The target is a bacterial GNAT family N-acetyltransferase.

Target sequence: MKQYRIDELRPKDHEEIKAYFEERFGSSQMEGVYWIPLDPDLLDEVQAAHAECQPFYFAVVLQPTTISFEFLIRTRNRVRCDCIRYANDAQRDSIIHFADSIFETLKILT

Starting nanobody (numbered sequentially, not by an antibody scheme): QVQLQESGGGLVQAGGSLRLSCAASGSISSNAMMGWYRQAPGKQREFVAISTRQSADYAGSVKGRFTISRDNAKNTVYLQMNSLEPEDTAVYYCNVWQRNVFYWGQGTQVTVSA

Structure prediction before any mutation:
Amino acid sequence: MKQYRIDELRPKDHEEIKAYFEERFGSSQMEGVYWIPLDPDLLDEVQAAHAECQPFYFAVVLQPTTISFEFLIRTRNRVRCDCIRYANDAQRDSIIHFADSIFETLKILT
Amino acid sequence: QVQLQESGGGLVQAGGSLRLSCAASGSISSNAMMGWYRQAPGKQREFVAISTRQSADYAGSVKGRFTISRDNAKNTVYLQMNSLEPEDTAVYYCNVWQRNVFYWGQGTQVTVSA
């Protein structure tokens, strides 16, 4: 799986999600893209060893009617590196839990 | 729970420096990230800097002028702000990121006069 995606957001849902992310992660840098710090307790062995690449992030892509939580783990400090890879099972479950807790907080039906 | 105590804000002339401090208490993971955000009047809160145990990342607007550092034994993060400009005027918030939760401080005012 490359992403956790929710379709058919209502305009109210989109507005509330955008406010939630901007308050906590700042204004989007491009095209509704937010960089979310990956839980540092969940770094894999390669990511933990690559101190110079930290922090690690996953992206959230917010569009008018969809939101996608990307499973590609990346860093701002490198374009190419072995530490840039898709989430393992624990990291993926954490990203999904992060998404679901936001939907519960904002009372968004999924 | 995590509680955050900020200090070091104040009034300074353009070109000057300030050093902000933030002590975290409570249940802090050894791998928690600690950082700084700011909010100017009439604007949204924006990222300034974040520190892991071993590395740091910065917003482009402050890179080269601001330095984040931390004392892991004291769970304290610092922001050294040099070459301050009036545009740096904001309430600065300390934060801790762990286990998919942000914890926020109360904020400290930084005012940079021309």

Every structure and effect described here is a computed prediction, and none rests on binding measurements.

## Round 1

The mutation is tryptophan 97 to phenylalanine, in the binder's CDR3. Trp97 packs against target Pro37 and Phe98 and hydrogen-bonds to the Pro37 backbone. Predicted binding is about the same, and the starting design remains the parent sequence. Phenylalanine retains only the Pro37 packing, suggesting that the other contacts are dispensable here.

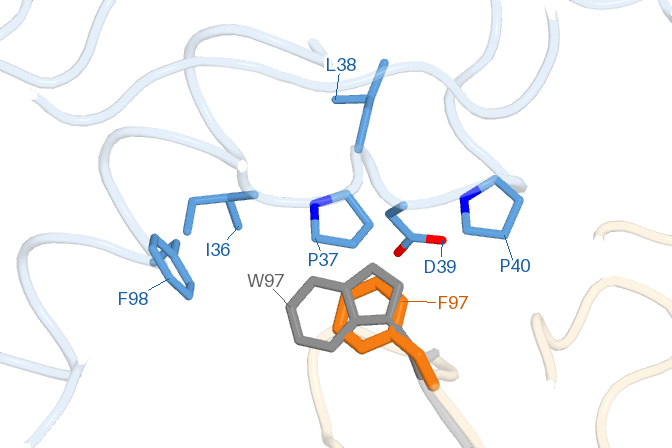
Tryptophan 97 to phenylalanine near target Pro37 and Phe98, with the old side chain gray, the new one orange and target residues blue. Throughout, dashed lines are the polar contacts of just the one model drawn; only those that persist from model to model count as bonds in the text.

## Round 2

Three binder mutations come together: asparagine 31 to serine, serine 55 to histidine and asparagine 100 to valine. Asn31 (CDR1) contacts target Pro40 and hydrogen-bonds to Asp41, Ser55 (CDR2) bonds to the target Gln54 backbone, and Asn100 (CDR3) bonds to target Ser94 while touching Phe98. The variant is predicted to bind far worse and is discarded. No reliable pose emerges, and the loss cannot be assigned to any one mutation.

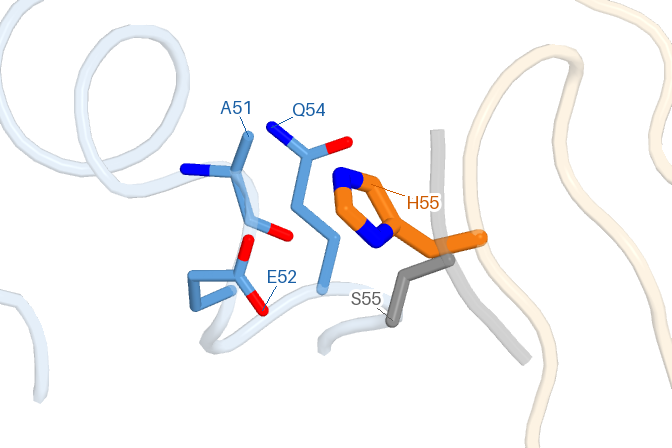
Serine 55 to histidine beside target Ala51, Glu52 and Gln54.

## Round 3

In CDR1, the binder changes methionine 33 to isoleucine. Met33 lies against target Pro37, Pro40 and Pro55. This design is predicted to bind worse, so methionine stays. Isoleucine reaches only Pro40, and the hydrogen bonds from binder Thr52 and Trp97 disappear. Branching at the β-carbon, next to the backbone, may fit poorly among the proline rings.

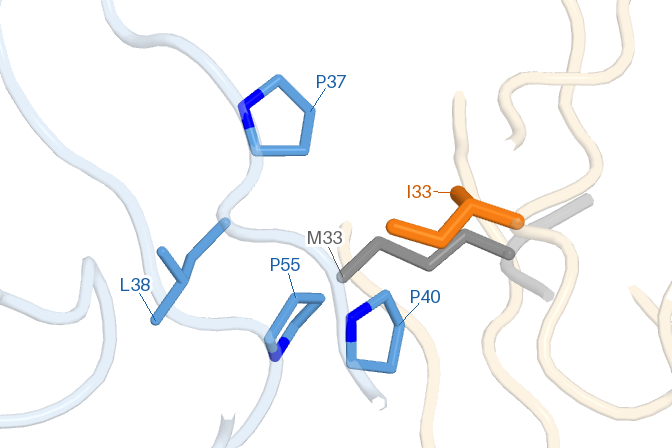
Methionine 33 to isoleucine among target Pro37, Pro40 and Pro55.

## Round 4

The binder mutations are alanine 32 to methionine, isoleucine 50 to threonine and threonine 52 to lysine. Ala32 has no steady contact. In CDR2, Ile50 grazes target Pro37, Pro55 and Tyr57, while Thr52 hydrogen-bonds to target Gln54 and touches Pro55. The combination is predicted to bind much worse and is dropped. Its placement is uncertain; a long, charged lysine might crowd the threonine's site, but it is not tested alone.

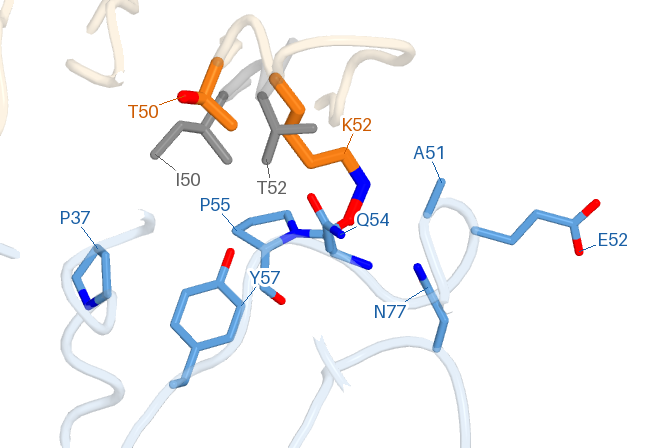
Threonine 52 to lysine and isoleucine 50 to threonine near target Gln54, Pro55 and Tyr57.

## Round 5

Mutating binder methionine 33 to threonine again alters the side chain facing target Pro37, Pro40 and Pro55. The result is predicted to bind far worse, leaving the parent sequence unchanged. No dependable complex is modelled. Threonine is β-branched like isoleucine but smaller and polar, which probably suits this nonpolar patch even less.

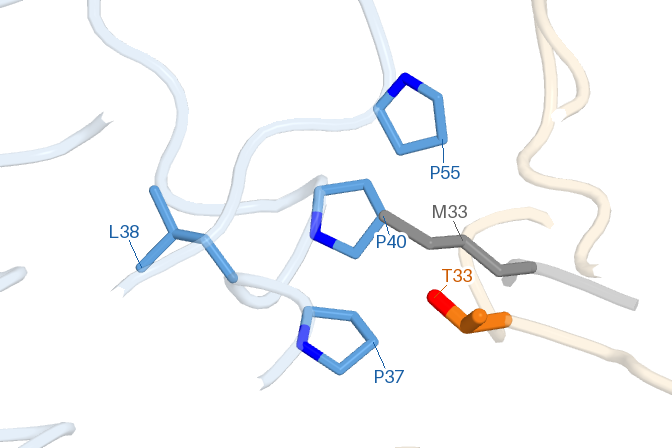
Methionine 33 to threonine near target Pro37, Pro40 and Pro55.

## Round 6

This round combines methionine 33 to leucine, threonine 52 to serine and tryptophan 97 to isoleucine. The original binder residues contact, respectively, the target's three prolines, its Gln54 and Pro55, and its Pro37 and Phe98. Predicted binding hardly changes, and none is adopted. Leu33 meets Pro40 and Pro55, Ile97 holds Pro37, and Ser52 loses the hydrogen bond. Binder Ser55 gains a bond to the target Glu52 backbone, so gains and losses may cancel.

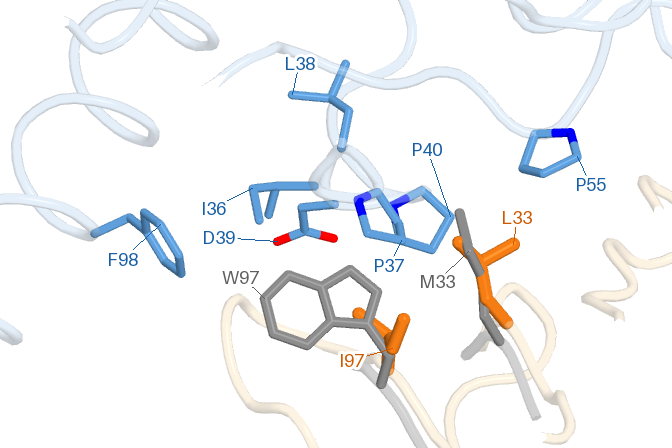
Methionine 33 to leucine and tryptophan 97 to isoleucine around target Pro37, Pro40, Pro55 and Phe98.

## Round 7

The mutation is binder serine 55 to proline. The serine rests on target Gln54 and hydrogen-bonds to its backbone. With proline, the nanobody is predicted to bind much worse, and serine is retained. The pose becomes unreliable, plausibly because proline's ring restricts the shape of CDR2.

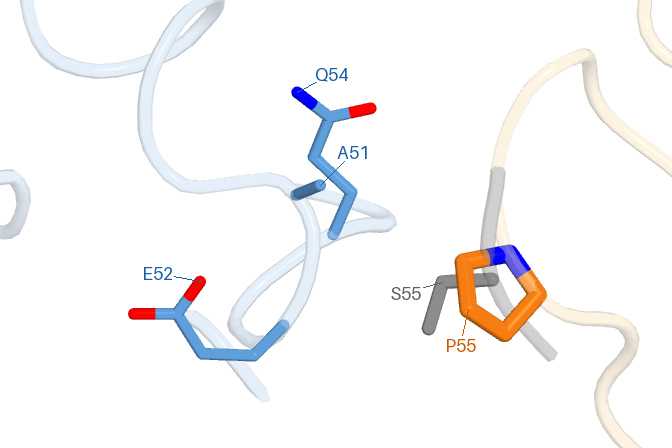
Serine 55 to proline next to target Ala51, Glu52 and Gln54.

## Round 8

At the same contact with target Gln54, the binder changes serine 55 to phenylalanine. This variant is predicted to bind far worse and is set aside. It yields no trustworthy pose. The loop likely sits too close to the target for a bulky ring, which would also fit the histidine in round 2.

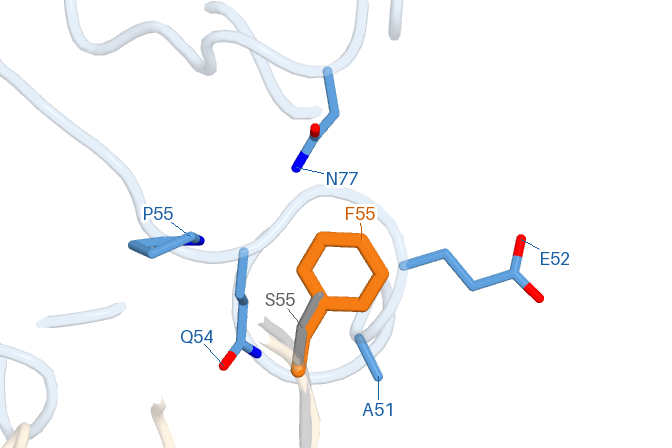
Serine 55 to phenylalanine near target Glu52, Gln54 and Pro55.

## Round 9

Binder methionine 33 to leucine is now made alone, at the site touching target Pro37, Pro40 and Pro55. The design is predicted to bind better and becomes the parent sequence. Leucine packs against Pro37 and Pro40, and binder Trp97 gains contact with target Ile36. Leucine branches farther from the backbone than isoleucine or threonine and is less flexible than methionine, which may give a snugger fit.

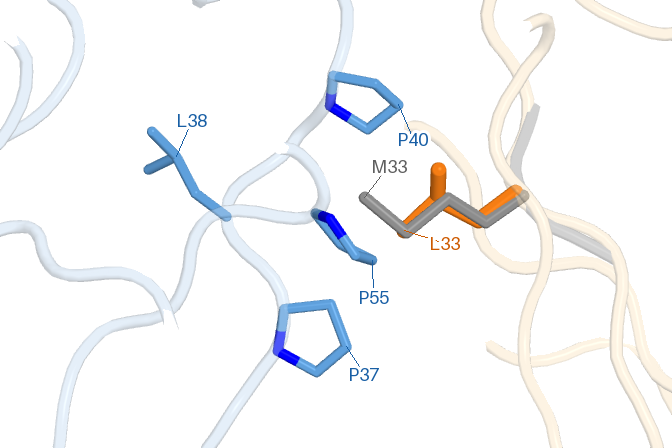
Methionine 33 to leucine amid target Pro37, Pro40 and Pro55.

## Round 10

The binder receives serine 29 to threonine, isoleucine 50 to alanine and aspartate 57 to asparagine. Ser29 (CDR1) hydrogen-bonds to target Asp41, and Ile50 makes only glancing contacts. Asp57 (CDR2) forms a salt bridge with target Arg76, bonds to Tyr57 and touches Pro55. The variant is predicted to bind worse and is not kept. Thr29 loses the Asp41 bond, Ala50 remains marginal, and neutral Asn57 keeps the Tyr57 bond without the salt bridge. Either lost polar interaction could contribute.

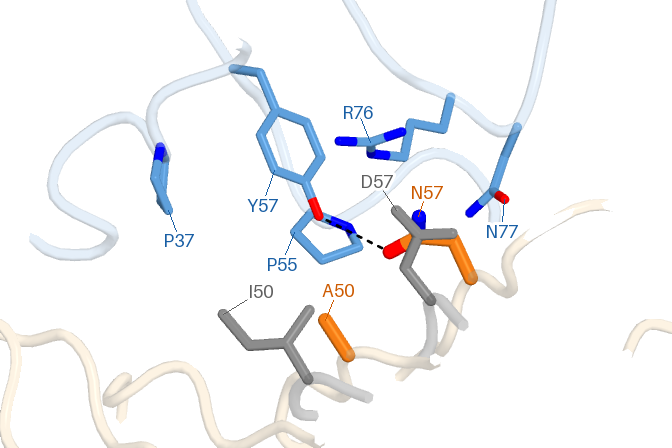
Aspartate 57 to asparagine and isoleucine 50 to alanine near target Pro55, Tyr57 and Arg76.

## Round 11

The binder mutations are leucine 33 to arginine, asparagine 100 to aspartate and phenylalanine 102 to leucine. Leu33 contacts target Pro37 and Pro40, Asn100 contacts target Ser94 and Phe98, and Phe102 (CDR3) lies on target Arg24 and Phe25. Together they give a design predicted to bind far worse, which is discarded. No convincing pose is found. Placing a charge among the prolines is one possible cause, though the mutations are confounded.

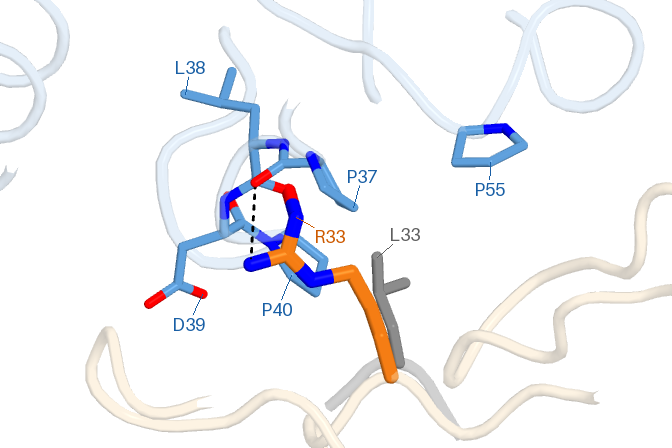
Leucine 33 to arginine near target Pro37, Asp39, Pro40 and Pro55.

## Round 12

Binder asparagine 100 to aspartate is tested alone. Asn100 hydrogen-bonds to the side chain and backbone of target Ser94 and packs against Phe98. The mutant is predicted to bind worse, so asparagine stays. Aspartate still bonds to Ser94 but loses the backbone bond and the Phe98 contact. Its negative charge lies close to target Asp39, where repulsion is likely.

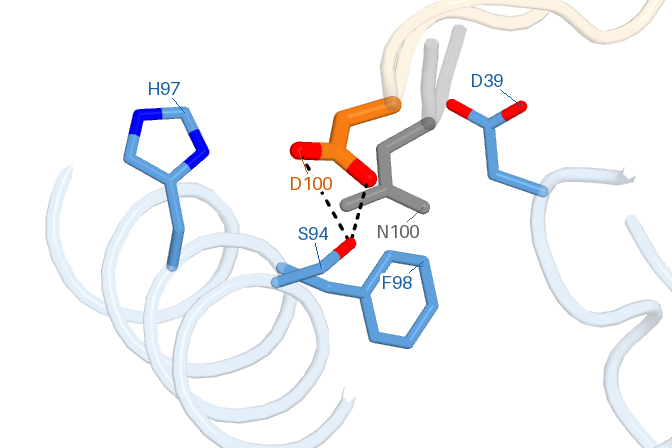
Asparagine 100 to aspartate near target Asp39, Ser94 and Phe98.

## Round 13

This round makes asparagine 31 to aspartate, isoleucine 50 to valine and serine 55 to glycine. Binder Asn31 touches target Pro40 and bonds to Asp41, Ile50 skims the surface around target Pro55, and Ser55 bonds to the target Gln54 backbone. The design is predicted to bind much worse, and the parent sequence stands. No pose is credible. Asp31 may repel target Asp41, although that effect is not isolated.

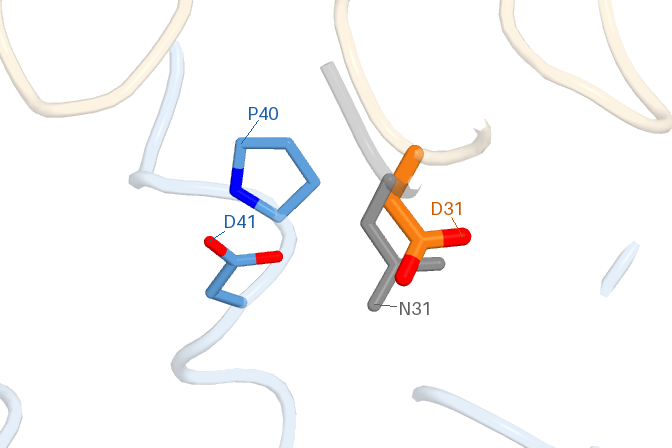
Asparagine 31 to aspartate beside target Pro40 and Asp41.

## Round 14

The binder changes are threonine 52 to serine, serine 55 to glycine and phenylalanine 102 to leucine. Thr52 rests on target Gln54 and Pro55, Ser55 bonds to the target Gln54 backbone, and Phe102 covers target Arg24 and Phe25. Predicted to bind better, this variant becomes the parent sequence with all three mutations. Ser52 hydrogen-bonds to target Gln54, Gly55 makes little contact, and Leu102 preserves the phenylalanine's contacts. The binder Ala56 backbone gains a bond to target Asn77. Glycine may let CDR2 settle closer, but no single mutation can be credited.

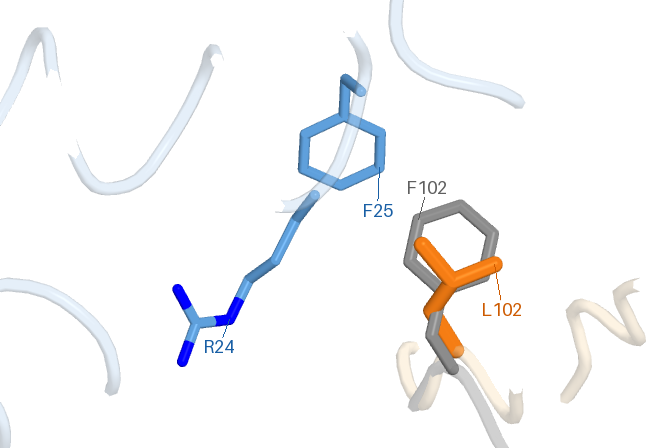
Phenylalanine 102 to leucine against target Arg24 and Phe25.

## Round 15

The single mutation is binder isoleucine 50 to tyrosine. In the current parent sequence, Ile50 packs against target Pro55. The mutant is predicted to bind better, and tyrosine is carried forward. Tyr50 contacts target Pro37, and binder Asn31 adds packing against target Asp41. Aromatic rings pair well with proline, and this larger side chain probably fills space that isoleucine leaves open.

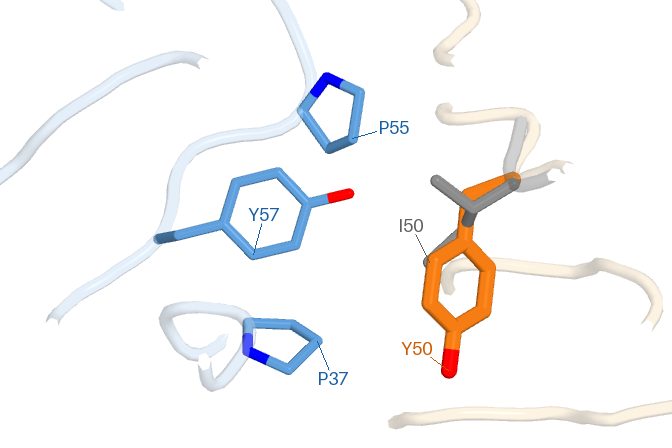
Isoleucine 50 to tyrosine near target Pro37, Pro55 and Tyr57.

## Round 16

The binder mutations are glutamine 54 to lysine, arginine 99 to lysine and asparagine 100 to serine. Binder Gln54 (CDR2) touches target Ala51, Arg99 (CDR3) forms a salt bridge with target Asp41, and Asn100 engages target Ser94 and Phe98. The combination is predicted to bind worse and is dropped. Both lysines preserve their predecessors' contacts, whereas Ser100 scarcely reaches the target. The shorter serine is therefore the likeliest cause, though it is not tested separately.

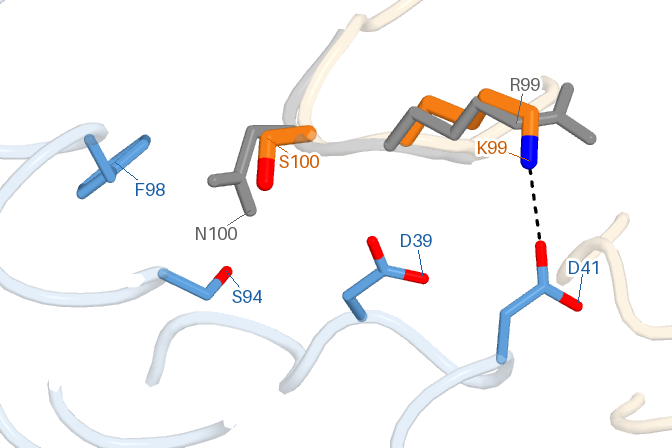
Asparagine 100 to serine and arginine 99 to lysine near target Asp41, Ser94 and Phe98.

## Round 17

In CDR1, the binder changes alanine 32 to tyrosine. Ala32 only brushes target Pro40. The variant is predicted to bind about as well as the parent sequence, which is retained. Tyrosine makes the same faint contact, so its bulk probably points away from the interface.

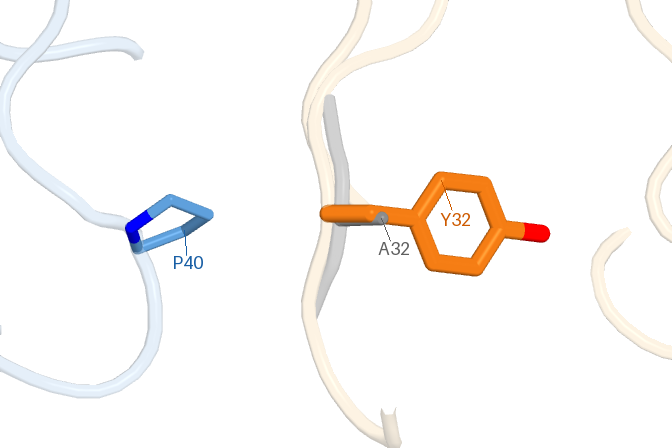
Alanine 32 to tyrosine near target Pro40.

## Round 18

This round combines tyrosine 50 to tryptophan, serine 52 to threonine and arginine 99 to lysine. Binder Tyr50 lies on target Pro37, Ser52 bonds to target Gln54, and Arg99 pairs with target Asp41. The design is predicted to bind better and takes over as the parent sequence. Trp50 extends to target Tyr57, Thr52 keeps the hydrogen bond while packing against target Gln54 and Pro55, and Lys99 maintains the salt bridge. The added packing at positions 50 and 52 plausibly explains the gain, although their shares are unknown.

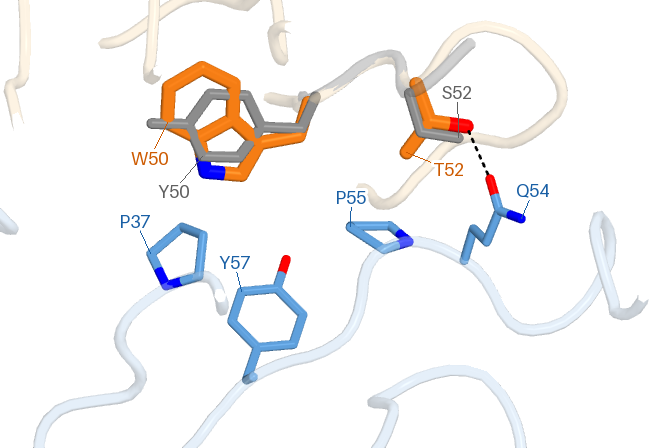
Tyrosine 50 to tryptophan and serine 52 to threonine near target Pro37, Gln54, Pro55 and Tyr57.

## Round 19

The binder mutations are tryptophan 50 to isoleucine, glutamine 54 to threonine and lysine 99 to arginine. Trp50 contacts target Pro37 and Tyr57, binder Gln54 touches target Ala51, and Lys99 pairs with target Asp41. The variant is predicted to bind far worse and is discarded. Each replacement makes only faint contact, and the binder Tyr58 backbone loses its bond to target Arg76. Removing the aromatic ring likely contributes, consistent with round 15; the contacts do not explain why arginine fails to restore its earlier salt bridge.

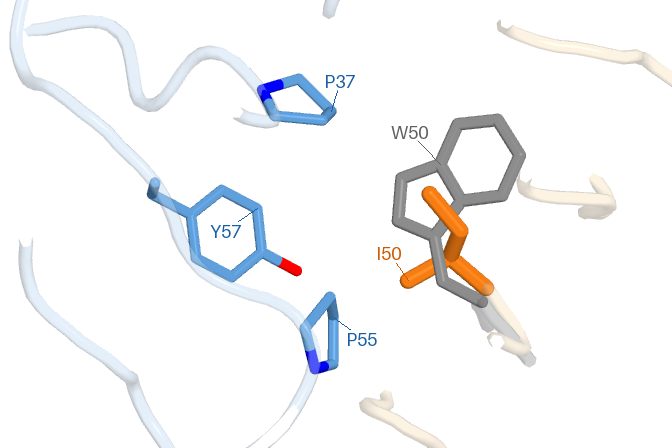
Tryptophan 50 to isoleucine near target Pro37, Pro55 and Tyr57.

## What the predictions favor

The best design comes from round 18 and is predicted to bind far better than the starting nanobody, with a confidently modelled interface. It carries Leu33, Trp50, Gly55, Lys99 and Leu102, with position 52 back at threonine.

Final sequence: QVQLQESGGGLVQAGGSLRLSCAASGSISSNALMGWYRQAPGKQREFVAWSTRQGADYAGSVKGRFTISRDNAKNTVYLQMNSLEPEDTAVYYCNVWQKNVLYWGQGTQVTVSA

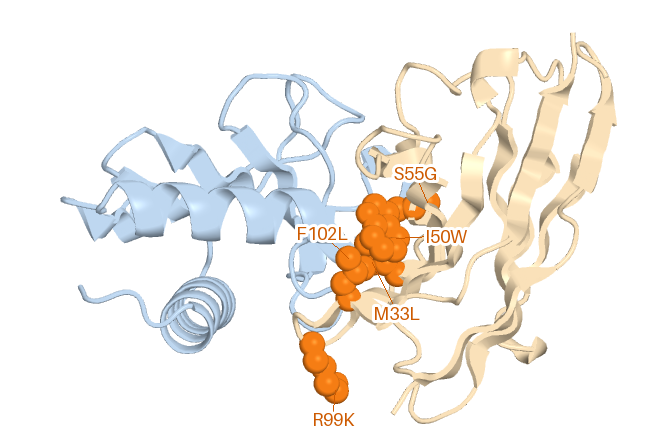
The final complex, with the target pale blue, the binder pale orange and side chains that differ from the start as orange spheres.

The predictions favor close nonpolar packing over target Pro37, Pro40, Pro55 and Tyr57, supplied by leucine at binder position 33 and a large aromatic ring at 50. Binder Trp97 adds to this patch, though phenylalanine serves about equally in the starting design. Either leucine or phenylalanine at binder 102 can cover target Arg24.

Around this core, the favored designs match polar partners. Binder Ser29, Asn31 and a positive residue at 99 engage target Asp41. Binder Asp57 pairs with target Arg76, a small hydroxyl side chain at 52 bonds to target Gln54, and neutral Asn100 reaches target Ser94 and Phe98. Binder position 55 appears to need glycine or serine.

The predictions disfavor β-branched residues at binder 33, proline or bulky rings at 55, and a negative charge at 100 beside target Asp39. Arginine at 33, aspartate at 31 and lysine at 52 also look unfavorable, but that evidence comes only from combined mutations.